The target is the minor tail protein.

Target sequence: MAKEASHRRDVCNYIASKGNTIRAHTADPGTTGASAIGTTPASAPTTWGAAVDGTGPDAGKAVSTGSGVSLSVPPNTVVTHYSISNGSTFLRGEALTNPITVGAGGAVTVDIVPQTKYS

Starting minibinder sequence: SSSSYLEALKRVDKVAEEYGVTVEDVLKKLEESEDNLAEVVVEFLEKHKGKPMSKEAEEVAKEFAEEYEEWKE

Predicted starting complex, target first:
């Protein structure tokens, strides 16, 4: 079921607008936001960009890319996912393409660039 | 002028929130379905919350399903 590209972008923008709070997770957040990491800050807001037509693997999708957020992850922590919430209300989790391991040597700032996609 | 599809989507989003699902979940369910889209949305929402829809909520779901179908044509 294909949709016109401009309306696909409109829907993507609407979905992205539902929440902009980003958190990092050690595991799949599920439906409740489980496994959140005690980062500094605990969460950070993204600013969603206007949806564009996706390319390559995202061909046929609208994609809104959020501004990068930086969270200081404590040592001995693996970041596998991020989540998007409306404030404290969990909306969804997303897997990182490449998990990030923070070893024993101290906290590391992790940059997350979130995306909202619709097709 | 505003799109009738997007306005219908916003209304069903409100109903979906009452039933504990995201609008993305509703859209994904519709992408998986081929027929009877009004029934699909109603049943999906009722099953998730375990409560019947009001007549008003059912009408919102039906209107959205009709707008969705017009878009795929």
């Amino acid at each position: 079921m294909a949709k016109e590209a401009s309306h696909r972008r409109d829907v993507c923008n609407y979905i992205a607008s539902k929440g902009n709070t980003i958190r990092a997770h050690t595991a799949d957040p599920g439906t409740t936001g489980a496994s959140a990491i005690g980062t500094t800050p605990a969460s950070a807001p993204t600013t969603w960009g206007a949806a564009v037509d996706g390319t390559g693997p995202d061909a046929g999708k609208a994609v809104s890319t959020g501004s990068g957020v930086s969270l200081s992850v404590p040592p001995n922590t693996v970041v596998t996912h991020y989540s998007i919430s409306n404030g404290s209300t969990f909306l969804r989790g997303e897997a990182l393409t490449n998990p990030i391991t923070v070893g024993a040597g101290g906290a590391v700032t992790v940059d997350i660039v979130p995306q909202t996609k619709y097709s | 002028s505003s799109s009738s599809y997007l306005e219908a989507l916003k209304r069903v989003d409100k109903v979906a929130e009452e039933y504990g699902v995201t609008v993305e979940d509703v859209l994904k369910k519709l992408e998986e379905s081929e027929d009877n889209l009004a029934e699909v949305v109603v049943e999906f929402l009722e099953k998730h919350k375990g409560k019947p829809m009001s007549k008003e909520a059912e009408e919102v779901a039906k209107e959205f399903a009709e707008e969705y179908e017009e878009w795929k044509e």

Nothing here is measured in a laboratory: all structures and binding effects are computed predictions.

## Round 1: Asp13

Q: What does replacing binder Asp13 with Met do to predicted target engagement?

A: It probably weakens it. In the starting design, our first parent sequence, Asp13 packs against and hydrogen-bonds to target Tyr14 and forms a salt bridge with target Lys18. Methionine lacks the carboxylate behind both polar contacts, which may be why the variant cannot be placed reliably.

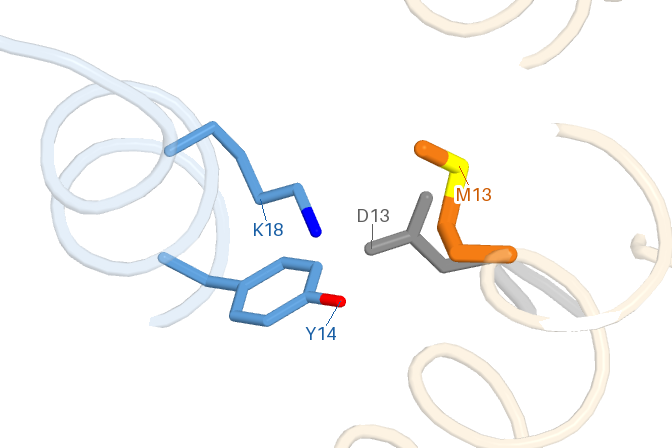
Asp13 to Met beside target Tyr14 and Lys18, with the old side chain gray, the new one orange and target residues blue. The close-ups each come from a single predicted structure, whose polar contacts are dashed; some don't hold up in repeat predictions, and the text doesn't count them.

## Round 2: Asp13 and Glu17

Q: How does predicted affinity change with binder Asp13 to Val and Glu17 to Gly?

A: It falls sharply, and no convincing binding arrangement emerges. Both acids pair with target Lys18 in the parent sequence, and neither new residue can. Glycine may also loosen the binder's first helix, though the two replacements cannot be judged separately.

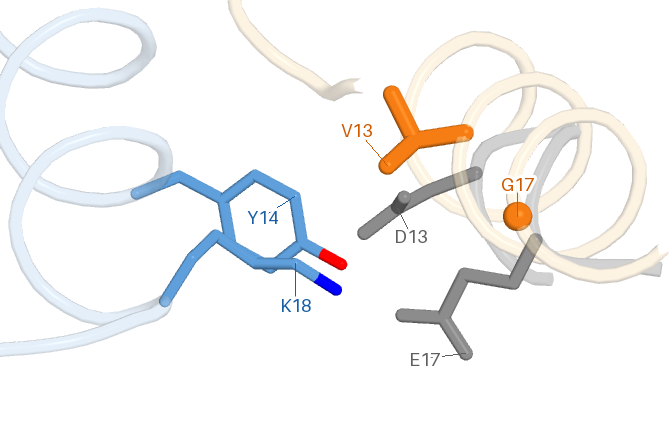
Asp13 to Val and Glu17 to Gly, overlaid on the parent's pose near target Tyr14 and Lys18.

## Round 3: Leu9 and Glu31

Q: Does a binder with Leu9 to Arg and Glu31 to Leu outperform the parent sequence in predicted binding?

A: No, it underperforms by a wide margin, and its placement is uncertain. Leu9 rests against target Tyr14, whereas Glu31 only grazes target Lys3 and Ser119. Putting a charge into a hydrophobic contact seems the likelier cause, but either replacement could contribute.

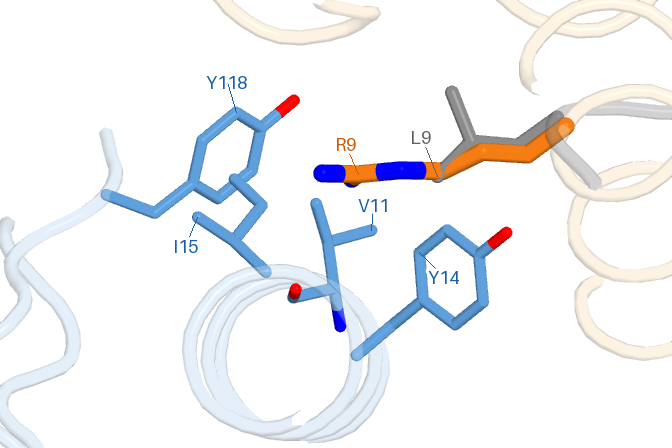
Leu9 to Arg, overlaid on the parent's pose among target Val11, Tyr14, Ile15 and Tyr118.

## Round 4: Ser33

Q: Claim: Ser33 to Phe makes a better binder than the parent sequence. Agree or disagree?

A: Disagree; it is predicted to bind worse. Ser33 lies in a binder loop without lasting target contact, and the variant has no dependable bound position. The contacts do not explain this loss.

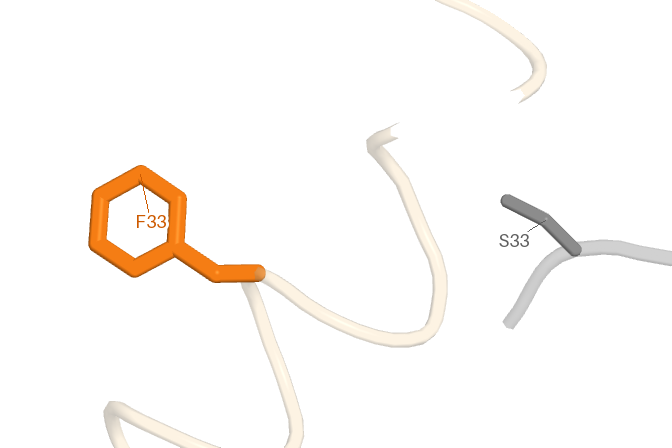
Ser33 to Phe, overlaid on the parent's pose, with no target residue close enough to draw.

## Round 5: Leu9 and Glu34

Q: Is binder Leu9 to Glu with Glu34 to Gly favourable or unfavourable for binding?

A: Strongly unfavourable, the prediction says, leaving the complex poorly defined. Loop residue Glu34 has no regular partner to lose, but Leu9 lies against target Tyr14. Both charges have now fared badly at binder position 9, suggesting a need for hydrophobicity, although each came with another replacement.

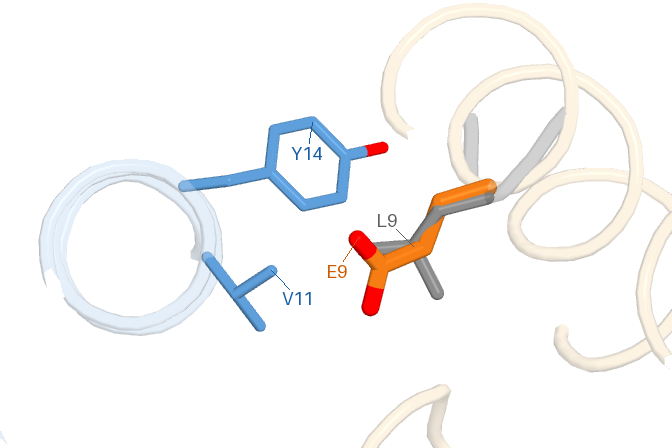
Leu9 to Glu, overlaid on the parent's pose beside target Val11 and Tyr14.

## Round 6: Glu31 and Glu58

Q: Would a binder with Glu31 to Asp and Glu58 to Lys bind more weakly than the parent sequence, or more strongly?

A: More strongly, by prediction, and it becomes the parent sequence. In the binder's second helix, Glu31 brushes target Lys3 and Ser119, while the shorter Asp brushes only Ser119. Position 58, in the fourth helix, makes no sustained contact before or after. The contacts neither explain the gain nor single out a replacement.

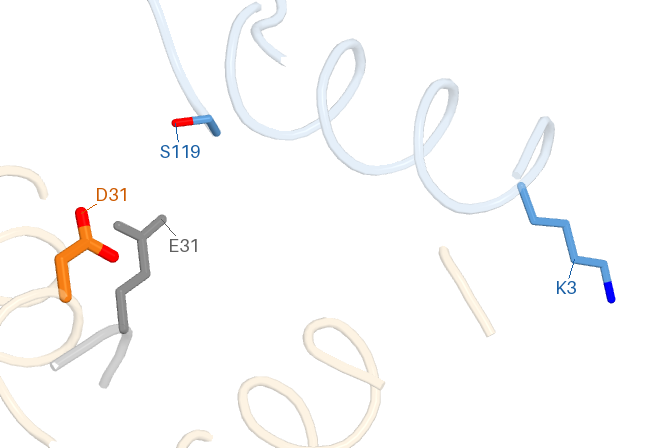
Glu31 to Asp near target Lys3 and Ser119.

## Round 7: Leu27

Q: What consequence should we predict for target engagement from binder Leu27 to Met?

A: Probably weaker engagement, so leucine stays. Leu27, in the second helix, packs against target Tyr118, whereas methionine only skims that ring and target Ile15. Both side chains are hydrophobic, so leucine's branched, less flexible shape appears to matter.

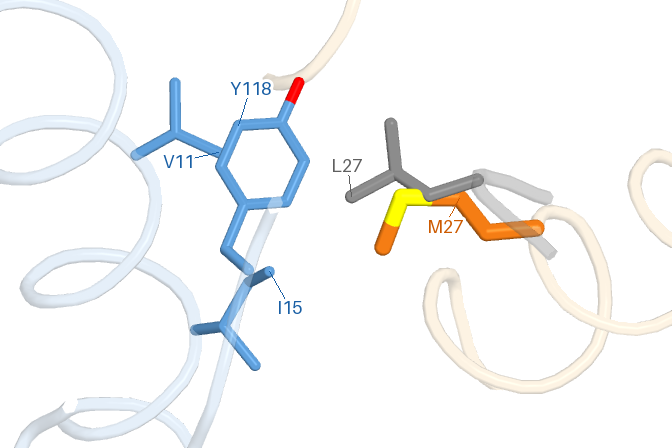
Leu27 to Met among target Val11, Ile15 and Tyr118.

## Round 8: Tyr5 and Glu17

Q: What happens to predicted affinity with binder Tyr5 to Leu and Glu17 to Arg?

A: It falls. Tyr5 spans target His7 and Val11, but the smaller leucine keeps only His7. Arg17 loses the salt bridge to target Lys18 and finds no stable alternative. Either loss could account for the decline.

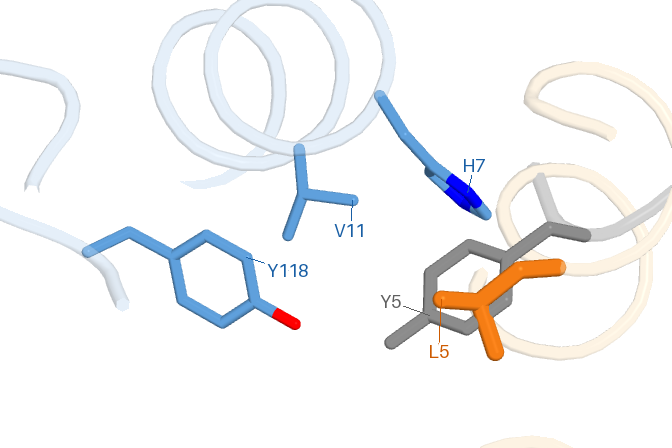
Tyr5 to Leu beside target His7, Val11 and Tyr118.

## Round 9: Leu6 and Asp31

Q: Is a binder with Leu6 to His and Asp31 to Glu expected to outperform the parent sequence?

A: No, it underperforms badly, with no trustworthy fit to the target. Leu6 sits against target Asp10 and Val11, where a more polar ring may fit poorly. Asp31 only lightly contacts target Ser119, but restoring Glu undoes part of round 6 and may also cost something.

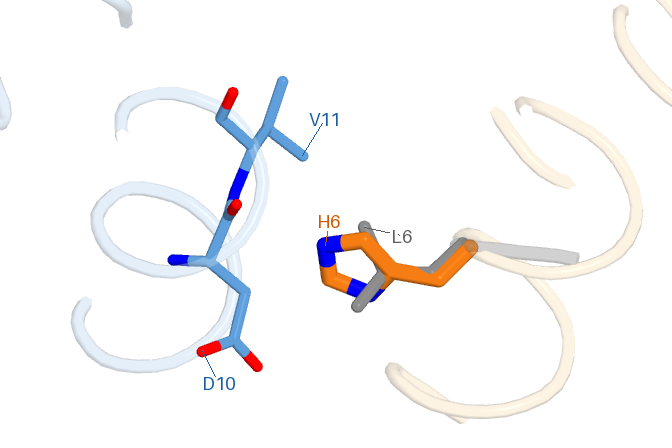
Leu6 to His, overlaid on the parent's pose near target Asp10 and Val11.

## Round 10: Leu27 and Tyr68

Q: Claim: binder Leu27 to Gln with Tyr68 to Lys improves on the parent sequence. Agree or disagree?

A: Disagree; predicted binding is far worse, and the bound arrangement is unclear. Leu27 leans on target Tyr118, which Tyr68 also grazes. Polar and charged substitutes plausibly cover that ring poorly, though their separate effects are unknown.

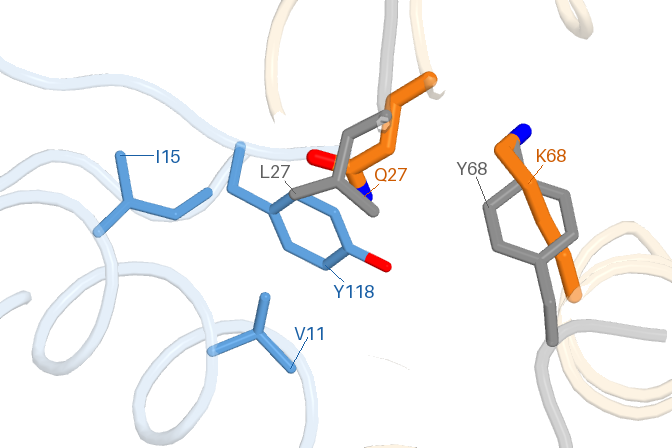
Leu27 to Gln and Tyr68 to Lys near target Val11, Ile15 and Tyr118.

## Round 11: Leu9 and Asp13

Q: Are binder Leu9 to Gln and Asp13 to Pro together favourable or unfavourable?

A: Very unfavourable for predicted binding, with no reliable placement. Both original residues contact target Tyr14, and Asp13 also pairs with target Lys18. Glutamine is less hydrophobic than leucine, while proline removes the charge and may distort the binder's first helix.

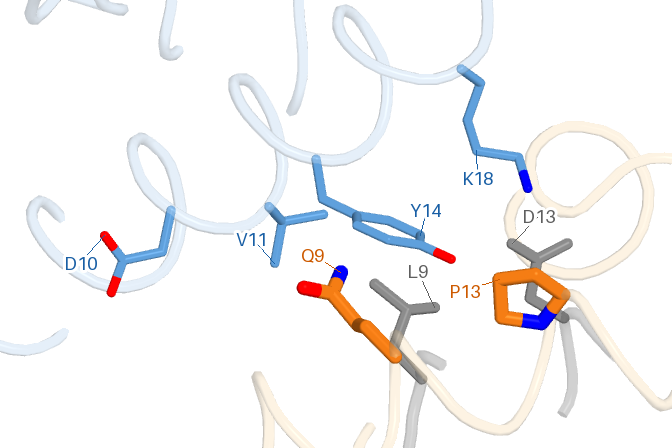
Leu9 to Gln and Asp13 to Pro, overlaid on the parent's pose near target Asp10, Val11, Tyr14 and Lys18.

## Round 12: Glu24

Q: Would binder Glu24 to Arg make binding weaker or stronger?

A: Stronger, the prediction suggests, and this variant becomes the parent sequence. Glu24, in the second helix, packs against target Ile15 and Arg92 and forms a salt bridge with the latter. Arginine keeps the packing but pairs with target Glu94, while binder Val23 gains contact with target Tyr14. These gains apparently outweigh having a like charge near target Arg92.

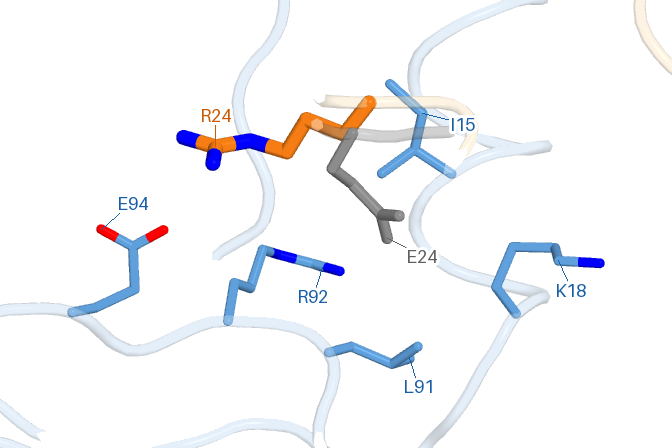
Glu24 to Arg among target Ile15, Lys18, Leu91, Arg92 and Glu94.

## Round 13: Asp35 and Glu70

Q: How do binder Asp35 to Gly and Glu70 to Lys affect predicted engagement?

A: They probably strengthen it, and both enter the parent sequence. Neither position, in a loop and the fourth helix respectively, holds a target contact before or after. Altered loop flexibility or overall charge might help, but the contacts offer no explanation.

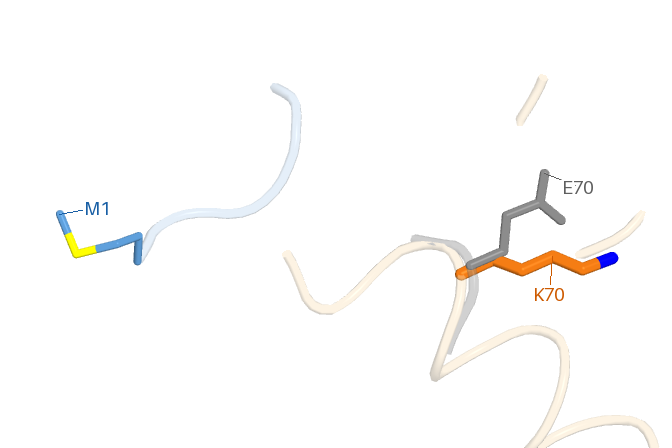
Glu70 to Lys with target Met1.

## Round 14: Tyr5

Q: What change in predicted affinity follows binder Tyr5 to Phe?

A: It falls steeply, although only a hydroxyl is removed. Phe5 keeps target Val11 but loses target His7. Binder Leu6 trades target Asp10 for Tyr14, binder Leu9 gains target Val11, and binder Thr22 loses target Leu91. The hydroxyl may help seat the ring, and with it the first helix.

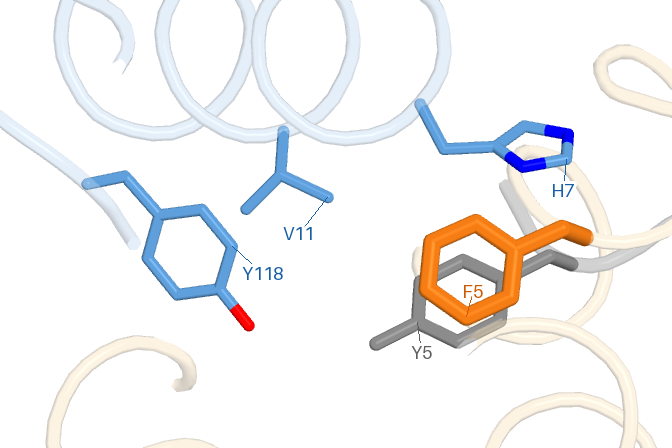
Tyr5 to Phe beside target His7, Val11 and Tyr118.

## Round 15: Tyr5 and Val21

Q: Does a binder with Tyr5 to Phe and Val21 to Ala outperform the parent sequence?

A: No, its computed binding is far poorer. The binder shifts: Phe5 leaves target His7 and Val11 and merely brushes target Tyr14, while binder Arg24 loses its packing against target Ile15. Loop position 21 has no persistent contact either way. Round 14 shows that Phe5 alone suffices for a large loss.

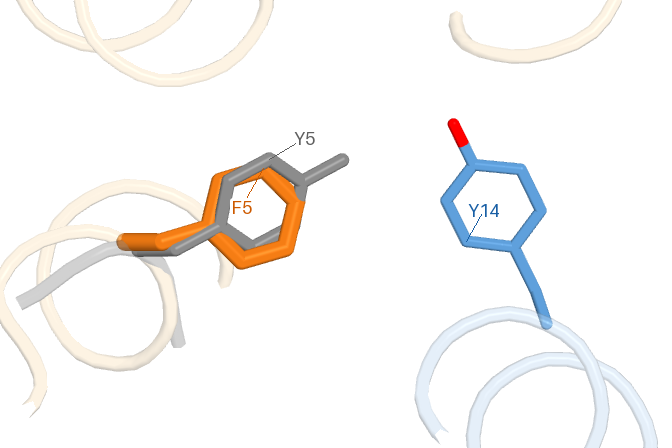
Tyr5 to Phe near target Tyr14, with the old binder overlaid on the new pose.

## Round 16: Arg24

Q: Claim: Arg24 to Glu makes a better binder than the parent sequence. Agree or disagree?

A: Disagree; it is modelled to bind worse, so arginine stays. Glutamate keeps target Ile15 and regains the salt bridge to target Arg92, but loses the packing there and the pairing with target Glu94. This reversal supports round 12.

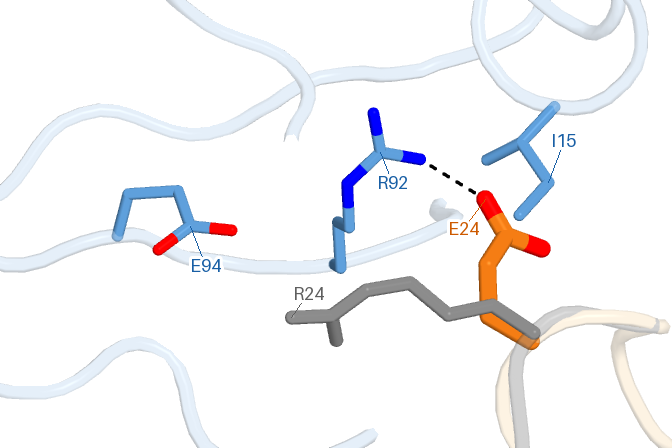
Arg24 to Glu beside target Ile15, Arg92 and Glu94.

## What the predictions favour

The best design comes from round 13 and is predicted to bind far better than the start, with a confidently modelled interface. It carries Glu24 to Arg, Glu31 to Asp, Asp35 to Gly, Glu58 to Lys and Glu70 to Lys.

Final sequence: SSSSYLEALKRVDKVAEEYGVTVRDVLKKLDESEGNLAEVVVEFLEKHKGKPMSKEAKEVAKEFAEEYEKWKE

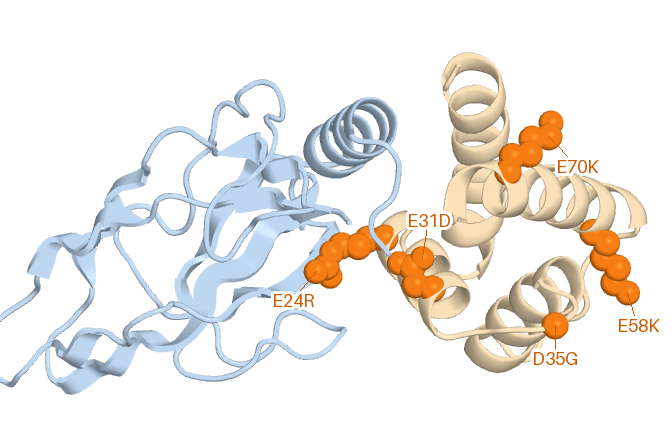
The final complex, with the target pale blue, the binder pale orange and side chains that differ from the start as orange spheres.

On the binder's first helix, the predictions favour Tyr5, hydroxyl included, against target His7 and Val11, and Asp13 against target Tyr14 and Lys18. Paired replacements also suggest keeping hydrophobic Leu6 and Leu9 against target Asp10 and Tyr14 respectively, and acidic Glu17 beside target Lys18.

On the second helix, they favour branched Leu27 against target Tyr118, and a long, positive Arg24 that lies along target Ile15 and Arg92 to reach Glu94. Binder Asp31 pairs with target Lys3 in the final model, though its individual benefit, like those of binder Gly35, Lys58 and Lys70, is unresolved.

The predictions argue against Phe at binder positions 5 and 33, Met at 13 and 27, and, less directly, polar substitutes for the interface leucines or helix-breaking residues in the first helix.